Nanobody design against a BLUF domain-containing protein from Rhodothermales

Target sequence: MTDPVEILGHEPDPLHALAYLSTPTVPFSDDAVNDLLLASRTWNAMHAITGKLIVLEDDGEVVRFAQWIEGPRSELDACIRRIVADDRHASIDVRRRGPVEARRFPDWDMAFSHADAVSFEGQSGELTGTPR

Starting nanobody sequence: QVQLQESGGGLVQPGGSLRLSCAASGSIFPYATMGWYRQDPGKGRELVALISKNGNLFYAGSVKGRFTISRDNAKNTVYLEMSSLKPEDTAVYYCNANVIISPVGSVDFWGQGTQVTVSS

A model of the two together, with the target as the first chain:
């Protein structure tokens, strides 16, 4: 139930998305990736955020993260602030941000996959493509 | 007690430039993600740019390539360099300091705002 005062004081809270890449500042073991996923899924479920995380690897090492996150603009802004503040990654390269008509990953607090970092550069459509 | 003080707003022609400054008092600046937001009358606040304590950056798509956020940790000051200004950049600009205090919570500190008007 939305607080009437909050509704009166703000714009409608339209669906937005963010696609970005970032570079780990620390090594990410499988356990560290799993911990990141659990924390992301917990946060996202509490804030009506859905999305996908791709761990980009080169020769078995995590070298980049790629993320698509989507949700109400106000909640996405809160999520963005936590992403920016997280010192376990750097060089955040935003590829897309703005309103979207529908969620791309509506059933996933955070869908997850691995991909080869070199191959991914040629197939960035999953993160930067316009939702249909 | 944390206080944020903006300065540098004003009237400027389209295509012009301005530099906003936000000086922070108190001890929270080293722990804060600093940011700039803007608000048109009758609308919600729009996130413009962020800079984390470690230098991670974020820009709204509408200002990327035209605006630059930076911070001077020795002076507890954050800046917004605005160039190629457009009439749609007209707004009250607010400085924000955000400190994450738990896995699910944070605290915001806000300045009083500074007016930027882009008009011929």
């Amino acid at each position: 139930m939305t607080d009437p005062v909050e509704i009166l004081g703000h714009e409608p809270d339209p669906l937005h998305a963010l696609a970005y890449l970032s570079t780990p500042t620390v090594p990410f073991s499988d356990d560290a990736v799993n911990d990141l996923l659990l924390a992301s899924r917990t946060w996202n479920a509490m804030h009506a955020i859905t999305g996908k995380l791709i761990v980009l690897e080169d020769d078995g090492e995590v070298v980049r993260f790629a993320q698509w996150i989507e949700g109400p603009r106000s909640e996405l802004d809160a999520c963005i602030r936590r992403i920016v503040a997280d010192d376990r990654h750097a060089s955040i390269d935003v590829r897309r941000r703005g309103p979207v008509e529908a969620r791309r990953f509506p059933d996933w607090d955070m869908a997850f996959s691995h991909a080869d970092a070199v191959s991914f550069e040629g197939q960035s459509g999953e993160l930067t493509g316009t939702p249909r | 007690q944390v206080q944020l003080q903006e300065s540098g707003g004003g009237l400027v022609q389209p295509g012009g430039s301005l530099r906003l400054s936000c000086a922070a008092s108190g001890s929270i600046f080293p722990y804060a993600t600093m940011g700039w937001y803007r608000q048109d009358p009758g609308k919600g606040r729009e996130l413009v740019a962020l800079i984390s304590k470690n230098g991670n950056l974020f820009y709204a798509g509408s200002v990327k390539g035209r605006f630059t956020i930076s911070r001077d940790n020795a002076k507890n000051t954050v800046y917004l360099e605005m160039s190629s200004l457009k009439p749609e950049d007209t707004a009250v600009y607010y400085c924000n300091a955000n400190v994450i205090i738990s896995p699910v919570g944070s605290v915001d500190f806000w300045g009083q705002g500074t007016q930027v008007t882009v008009s011929s």

The site centres on a target helix bearing Ile80, Arg81, Arg82 and Val84. It extends into the following loop, from Asp86 to Ile92, a strand bearing Val94 and Arg97, and another helix bearing Met46. The nanobody's CDR2 covers the nonpolar patch around Val84 and reaches the loop, while its CDR3 meets Arg81, Arg82 and Met46. Residues are numbered sequentially along each chain, not by an antibody scheme.

All structures and binding outcomes here are computed, not measured. Each mutant is compared with the parent sequence, meaning the best design up to that point.

Mutant 1. Carrying Leu50Lys, the binder is predicted to bind far worse than the parent sequence. In the parent, this CDR2 leucine rests against the target's Arg81 and Val84; with lysine, no reliable pose emerges. A likely reason is that a long, positively charged side chain suits neither a nonpolar valine nor a neighbouring arginine. Leu50 stays.

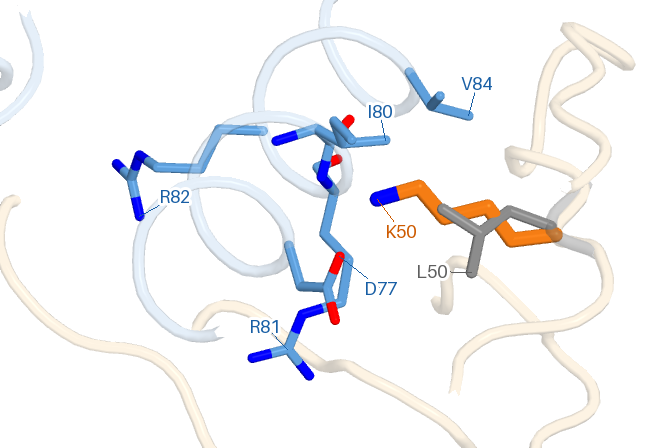
Leu50Lys overlaid on the parent pose near target Ile80, Arg81 and Val84, with the old side chain gray, the new one orange and target residues blue. Throughout, dashed lines are the polar contacts of just the one model drawn; some don't hold up in repeat predictions, and the text doesn't count them.

Mutant 2. Against the target, the Leu50Tyr mutant is expected to perform far worse than the parent sequence. Leucine's packing against Arg81 and Val84 gives way to a complex that cannot be modelled with confidence. Tyrosine is uncharged, so charge cannot be the only hazard here; its rigid ring and hydroxyl may need more room than the helix allows. The replacement is dropped.

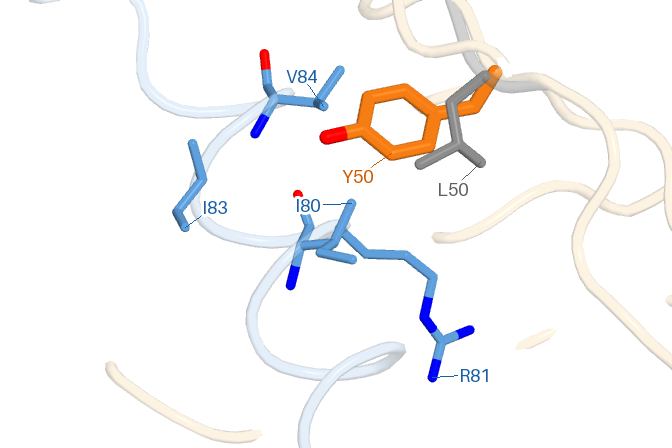
Leu50Tyr overlaid on the parent pose, beside target Ile80, Arg81 and Val84.

Mutant 3. With Asn98Ser in place, the target is predicted to be engaged about as well as by the parent sequence. Asn98, in CDR3, lies against the target's Arg81, which the shorter serine only grazes. Elsewhere, binder Leu50 picks up contact with target Ile80. Either the asparagine contributes little or the new packing offsets its loss. The parent is retained.

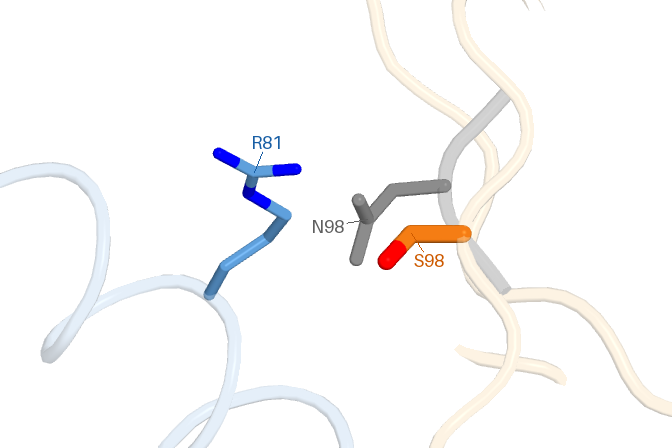
Asn98Ser beside target Arg81.

Mutant 4. Carrying Asn56Leu, the binder is computed to bind far worse than the parent sequence. This CDR2 asparagine hydrogen-bonds to the target backbone at Val84, Asp86 and His89, and nestles against Val84 and Ile92. The mutant has no dependable pose. Leucine is similar in size but cannot hydrogen-bond through its side chain, which suggests that the loop's backbone needs a polar partner. Asn56 stays.

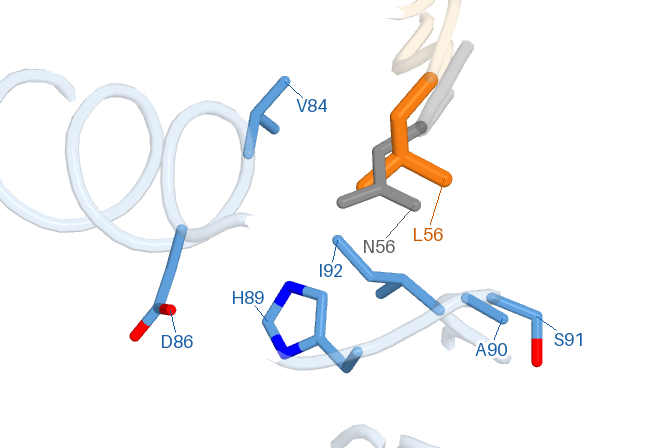
Asn56Leu among target Val84, Asp86, His89 and Ile92.

Mutant 5. Against the target, the Leu50Phe mutant is predicted to perform far worse than the parent sequence. Where leucine fits against Arg81 and Val84, phenylalanine yields no convincing arrangement. It has neither lysine's charge nor tyrosine's hydroxyl, so being nonpolar is apparently not enough, and size or shape is the likelier limit. Leucine is kept.

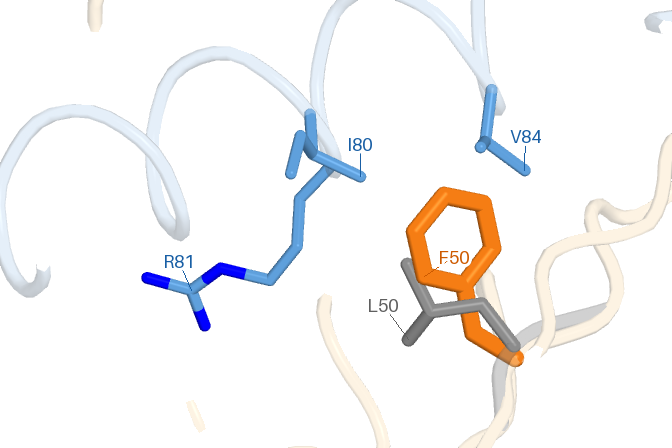
Leu50Phe overlaid on the parent pose, with target Ile80, Arg81 and Val84.

Mutant 6. With Pro103Ser in place, the target is expected to be engaged better than by the parent sequence. The backbone of this CDR3 proline hydrogen-bonds to the target's Arg82, whereas the serine merely brushes Trp43. Over in CDR2, binder Asn54 gains contact with target Asp87. The local contacts do not explain the improvement, though removing proline's ring may let the loop, and with it the binder, settle differently. This mutant becomes the parent.

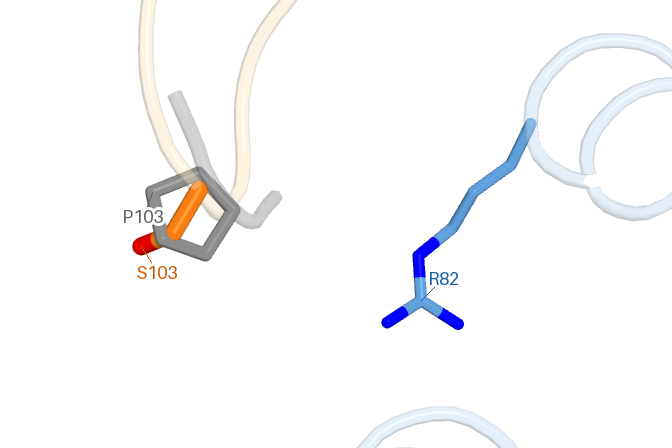
Pro103Ser near target Arg82.

Mutant 7. Carrying Asn54Thr, the binder is predicted to bind better than the parent sequence. Asn54 hydrogen-bonds to the target's Asp87 and leans against it, and threonine preserves the hydrogen bond. No new contact accounts for the gain. A hydroxyl is a good partner for a carboxylate, and a short, branched side chain may hold it in place more readily. Thr54 is carried forward alongside Ser103.

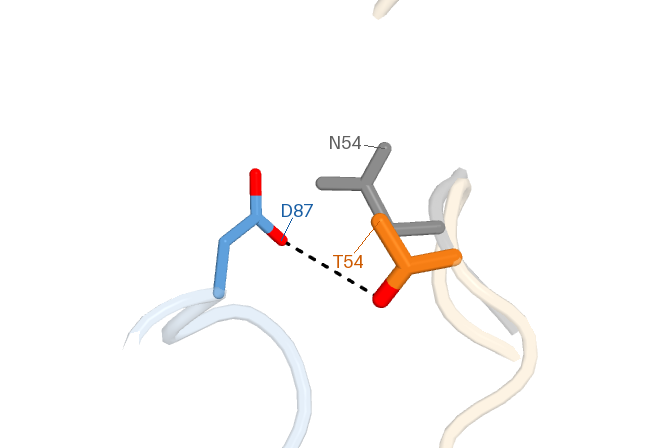
Asn54Thr next to target Asp87.

Mutant 8. Against the target, the Val104Ile mutant is modelled as performing on par with the parent sequence. In the current parent, this CDR3 valine only skims the target's Trp43 and Arg82. Isoleucine packs against Met46, as valine does in the starting design, and the backbone of binder Tyr59 gains a hydrogen bond to target Arg97. Neither brings a clear benefit, so Val104 remains.

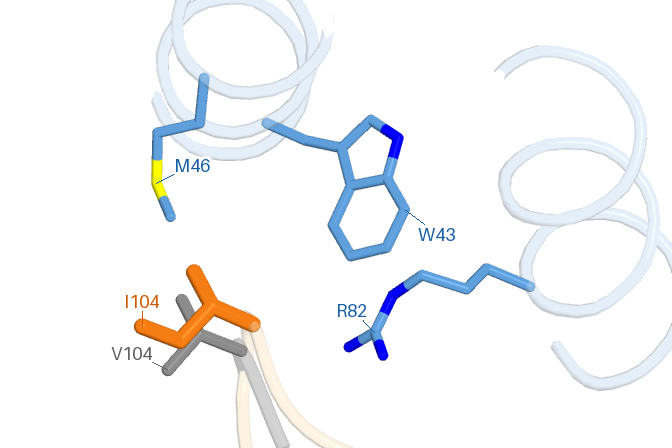
Val104Ile with target Trp43, Met46 and Arg82.

Mutant 9. With Thr54Pro in place, the target is predicted to be engaged far worse than by the parent sequence. Threonine hydrogen-bonds to Asp87, while the proline mutant cannot be placed reliably. Unlike asparagine and threonine, proline has no hydrogen-bond donor, and it also restricts the backbone. A lost bond, a distorted CDR2 turn or both could be responsible. Thr54 stays.

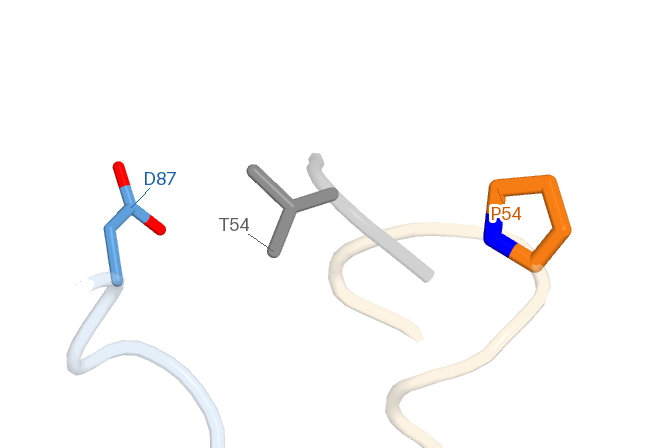
Thr54Pro overlaid on the parent pose, beside target Asp87.

Mutant 10. Carrying Ser103Thr, the binder is expected to bind much like the parent sequence. In the model of the current parent, Ser103 makes a backbone hydrogen bond to the target's Arg82, and threonine does the same. Because that contact runs through the main chain, an extra methyl group plausibly matters little. Serine is retained.

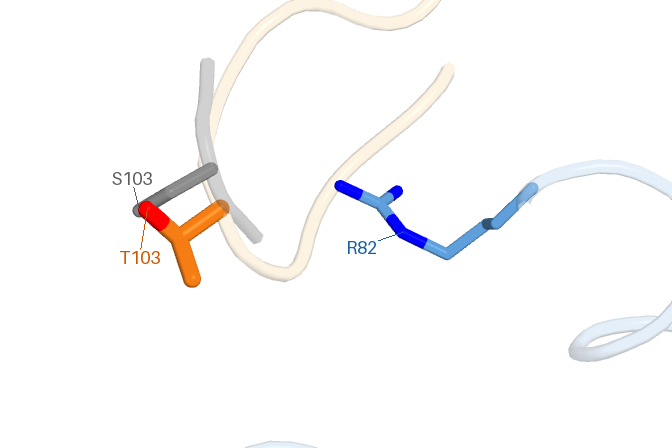
Ser103Thr beside target Arg82.

Mutant 11. Against the target, the Asn56Gly mutant is computed to perform far worse than the parent sequence. Glycine removes the side chain that bonds to the backbone of Val84 and His89 and fills the space by Val84 and Ile92, and no trustworthy pose results. Since leucine fares similarly, the amide's hydrogen bonding is probably what both replacements lack. Asn56 is kept.

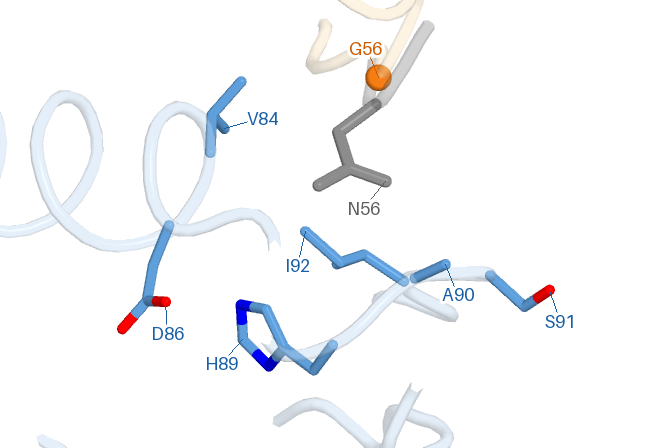
Asn56Gly among target Val84, His89 and Ile92.

Mutant 12. With Phe58Trp in place, the target is predicted to be engaged worse than by the parent sequence. This CDR2 phenylalanine lies across the target's Ile80, Val94 and Arg97. Tryptophan keeps those partners and reaches Leu18 and Val84 as well. Wider contact need not mean better fit: the larger ring may crowd a patch that phenylalanine already covers well. The replacement is dropped.

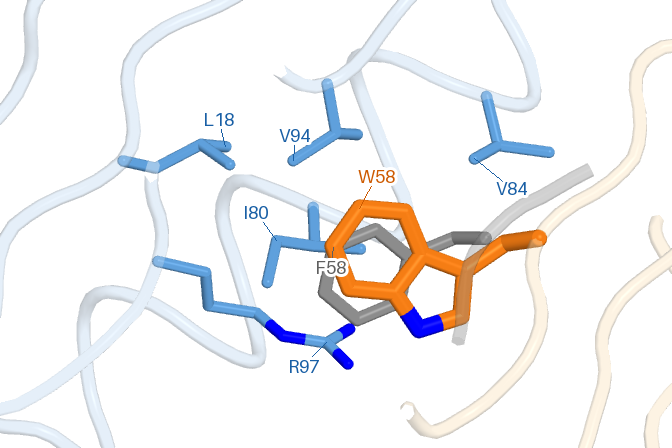
Phe58Trp against target Leu18, Ile80, Val84, Val94 and Arg97.

Mutant 13. Carrying Ser106Asp, the binder is predicted to bind better than the parent sequence. Ser106, in CDR3, hardly reaches the target's Arg81, whereas aspartate forms a salt bridge with it. The gain plausibly comes from turning a marginal contact into a charge pair on a positively charged stretch of helix. Asp106 joins Thr54 and Ser103 in the parent.

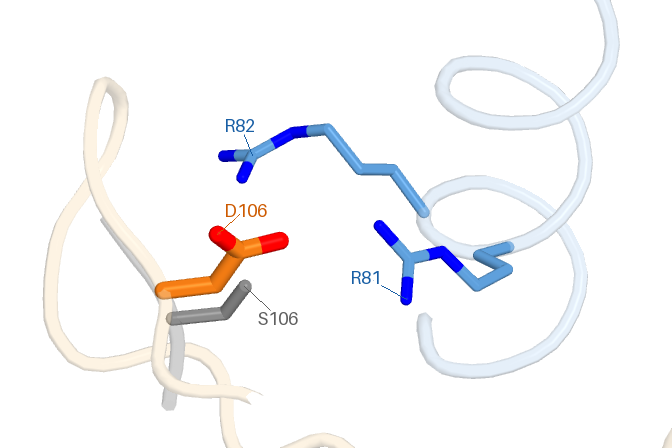
Ser106Asp with target Arg81 and Arg82.

Mutant 14. Against the target, the Asp108Asn mutant is expected to perform on par with the parent sequence. The CDR3 salt bridge from Asp108 to the target's Arg81 dwindles to a glancing contact, and the bridge from binder Asp106 also disappears. Binder Tyr37 hydrogen-bonds to Arg81 instead. That may compensate, and it suggests the arginine can be satisfied in more than one way. Asp108 remains.

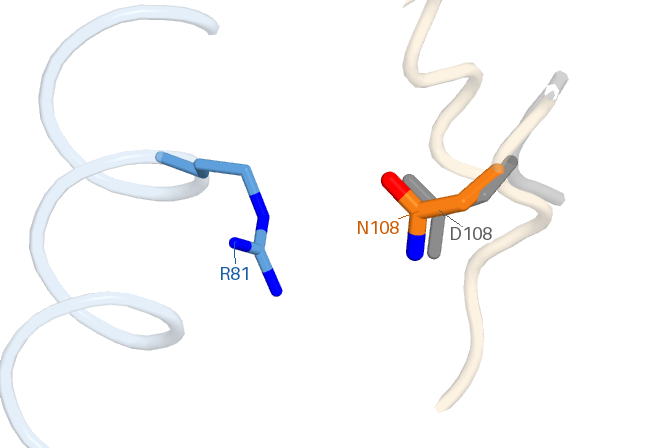
Asp108Asn beside target Arg81.

Mutant 15. With Leu50Arg in place, the target is predicted to be engaged far worse than by the parent sequence. Leucine here sits against Ile80, Arg81 and Val84, and arginine leaves no credible pose. Every replacement tried at this position is longer or bulkier than leucine, consistent with a tight space, and arginine may also be repelled by Arg81. Leu50 stays.

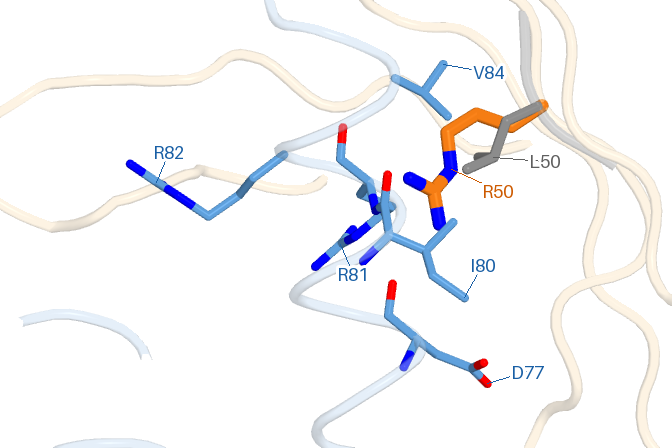
Leu50Arg overlaid on the parent pose, near target Asp77, Ile80, Arg81 and Val84.

Mutant 16. Carrying Val104Phe, the binder is modelled as binding like the parent sequence. Valine contacts the target's Met46 in this parent, and phenylalanine extends the contact to Thr42. With isoleucine also neutral, this looks like a roomy edge of the site where extra nonpolar bulk is accepted but not rewarded. Valine is kept.

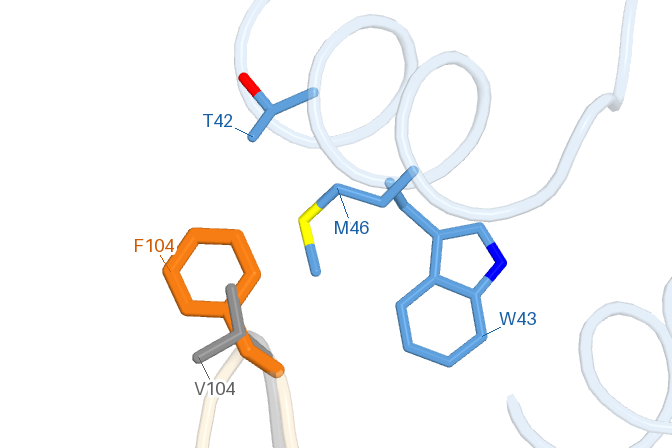
Val104Phe with target Thr42, Trp43 and Met46.

Mutant 17. Against the target, the Ser102Arg mutant is predicted to perform on par with the parent sequence. The backbone of Ser102, in CDR3, hydrogen-bonds to the target's Arg82, while the arginine finds no lasting partner. Binder Ile100 and Ser103 lose their contacts with Arg82 too. The unchanged outcome is not explained by these losses, and hints that this part of CDR3 contributes modestly. The parent is retained.

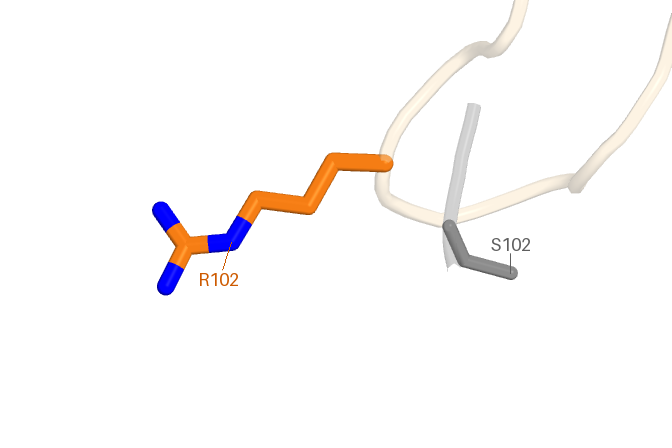
Ser102Arg with the parent binder overlaid on the mutant's pose, where no target residue is close enough to be drawn.

The best design overall carries Asn54Thr, Pro103Ser and Ser106Asp. It is predicted to bind far better than the starting nanobody, and its interface is modelled with confidence.

Final nanobody sequence: QVQLQESGGGLVQPGGSLRLSCAASGSIFPYATMGWYRQDPGKGRELVALISKTGNLFYAGSVKGRFTISRDNAKNTVYLEMSSLKPEDTAVYYCNANVIISSVGDVDFWGQGTQVTVSS

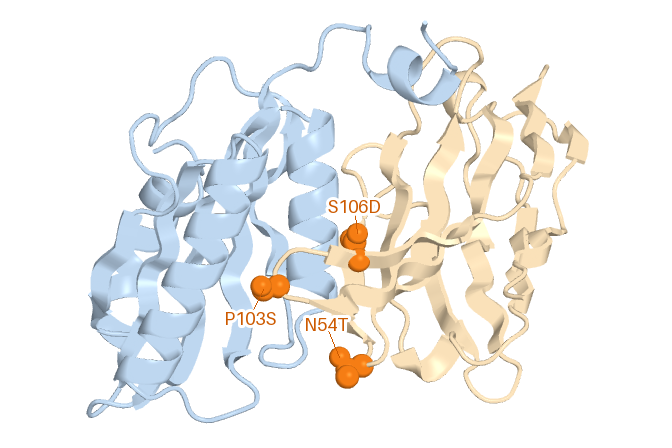
The whole final complex, with the target pale blue, the binder pale orange and the side chains that differ from the start as orange spheres.

The predictions favor a binder anchored by CDR2. They prefer leucine at binder position 50 against target Ile80, Arg81 and Val84, asparagine at 56 to hydrogen-bond with the target backbone, and phenylalanine at 58 over Ile80, Val94 and Arg97. Position 54 does best with threonine, a small donor facing Asp87. The final model also pairs binder Lys53 with target Asp87 and framework Glu46 with target Arg73, though no mutant tests these salt bridges.

In CDR3, the predictions favor aspartate at 106 facing Arg81, and serine or threonine over proline at 103. This loop is more forgiving: the replacements tried at 98, 102, 104 and 108 make little difference. They weigh against aromatic or long, positively charged side chains at 50, loss of the amide at 56, proline at 54 and a larger ring at 58. Across the site, close fit and well-placed polar partners appear to count for more than added bulk.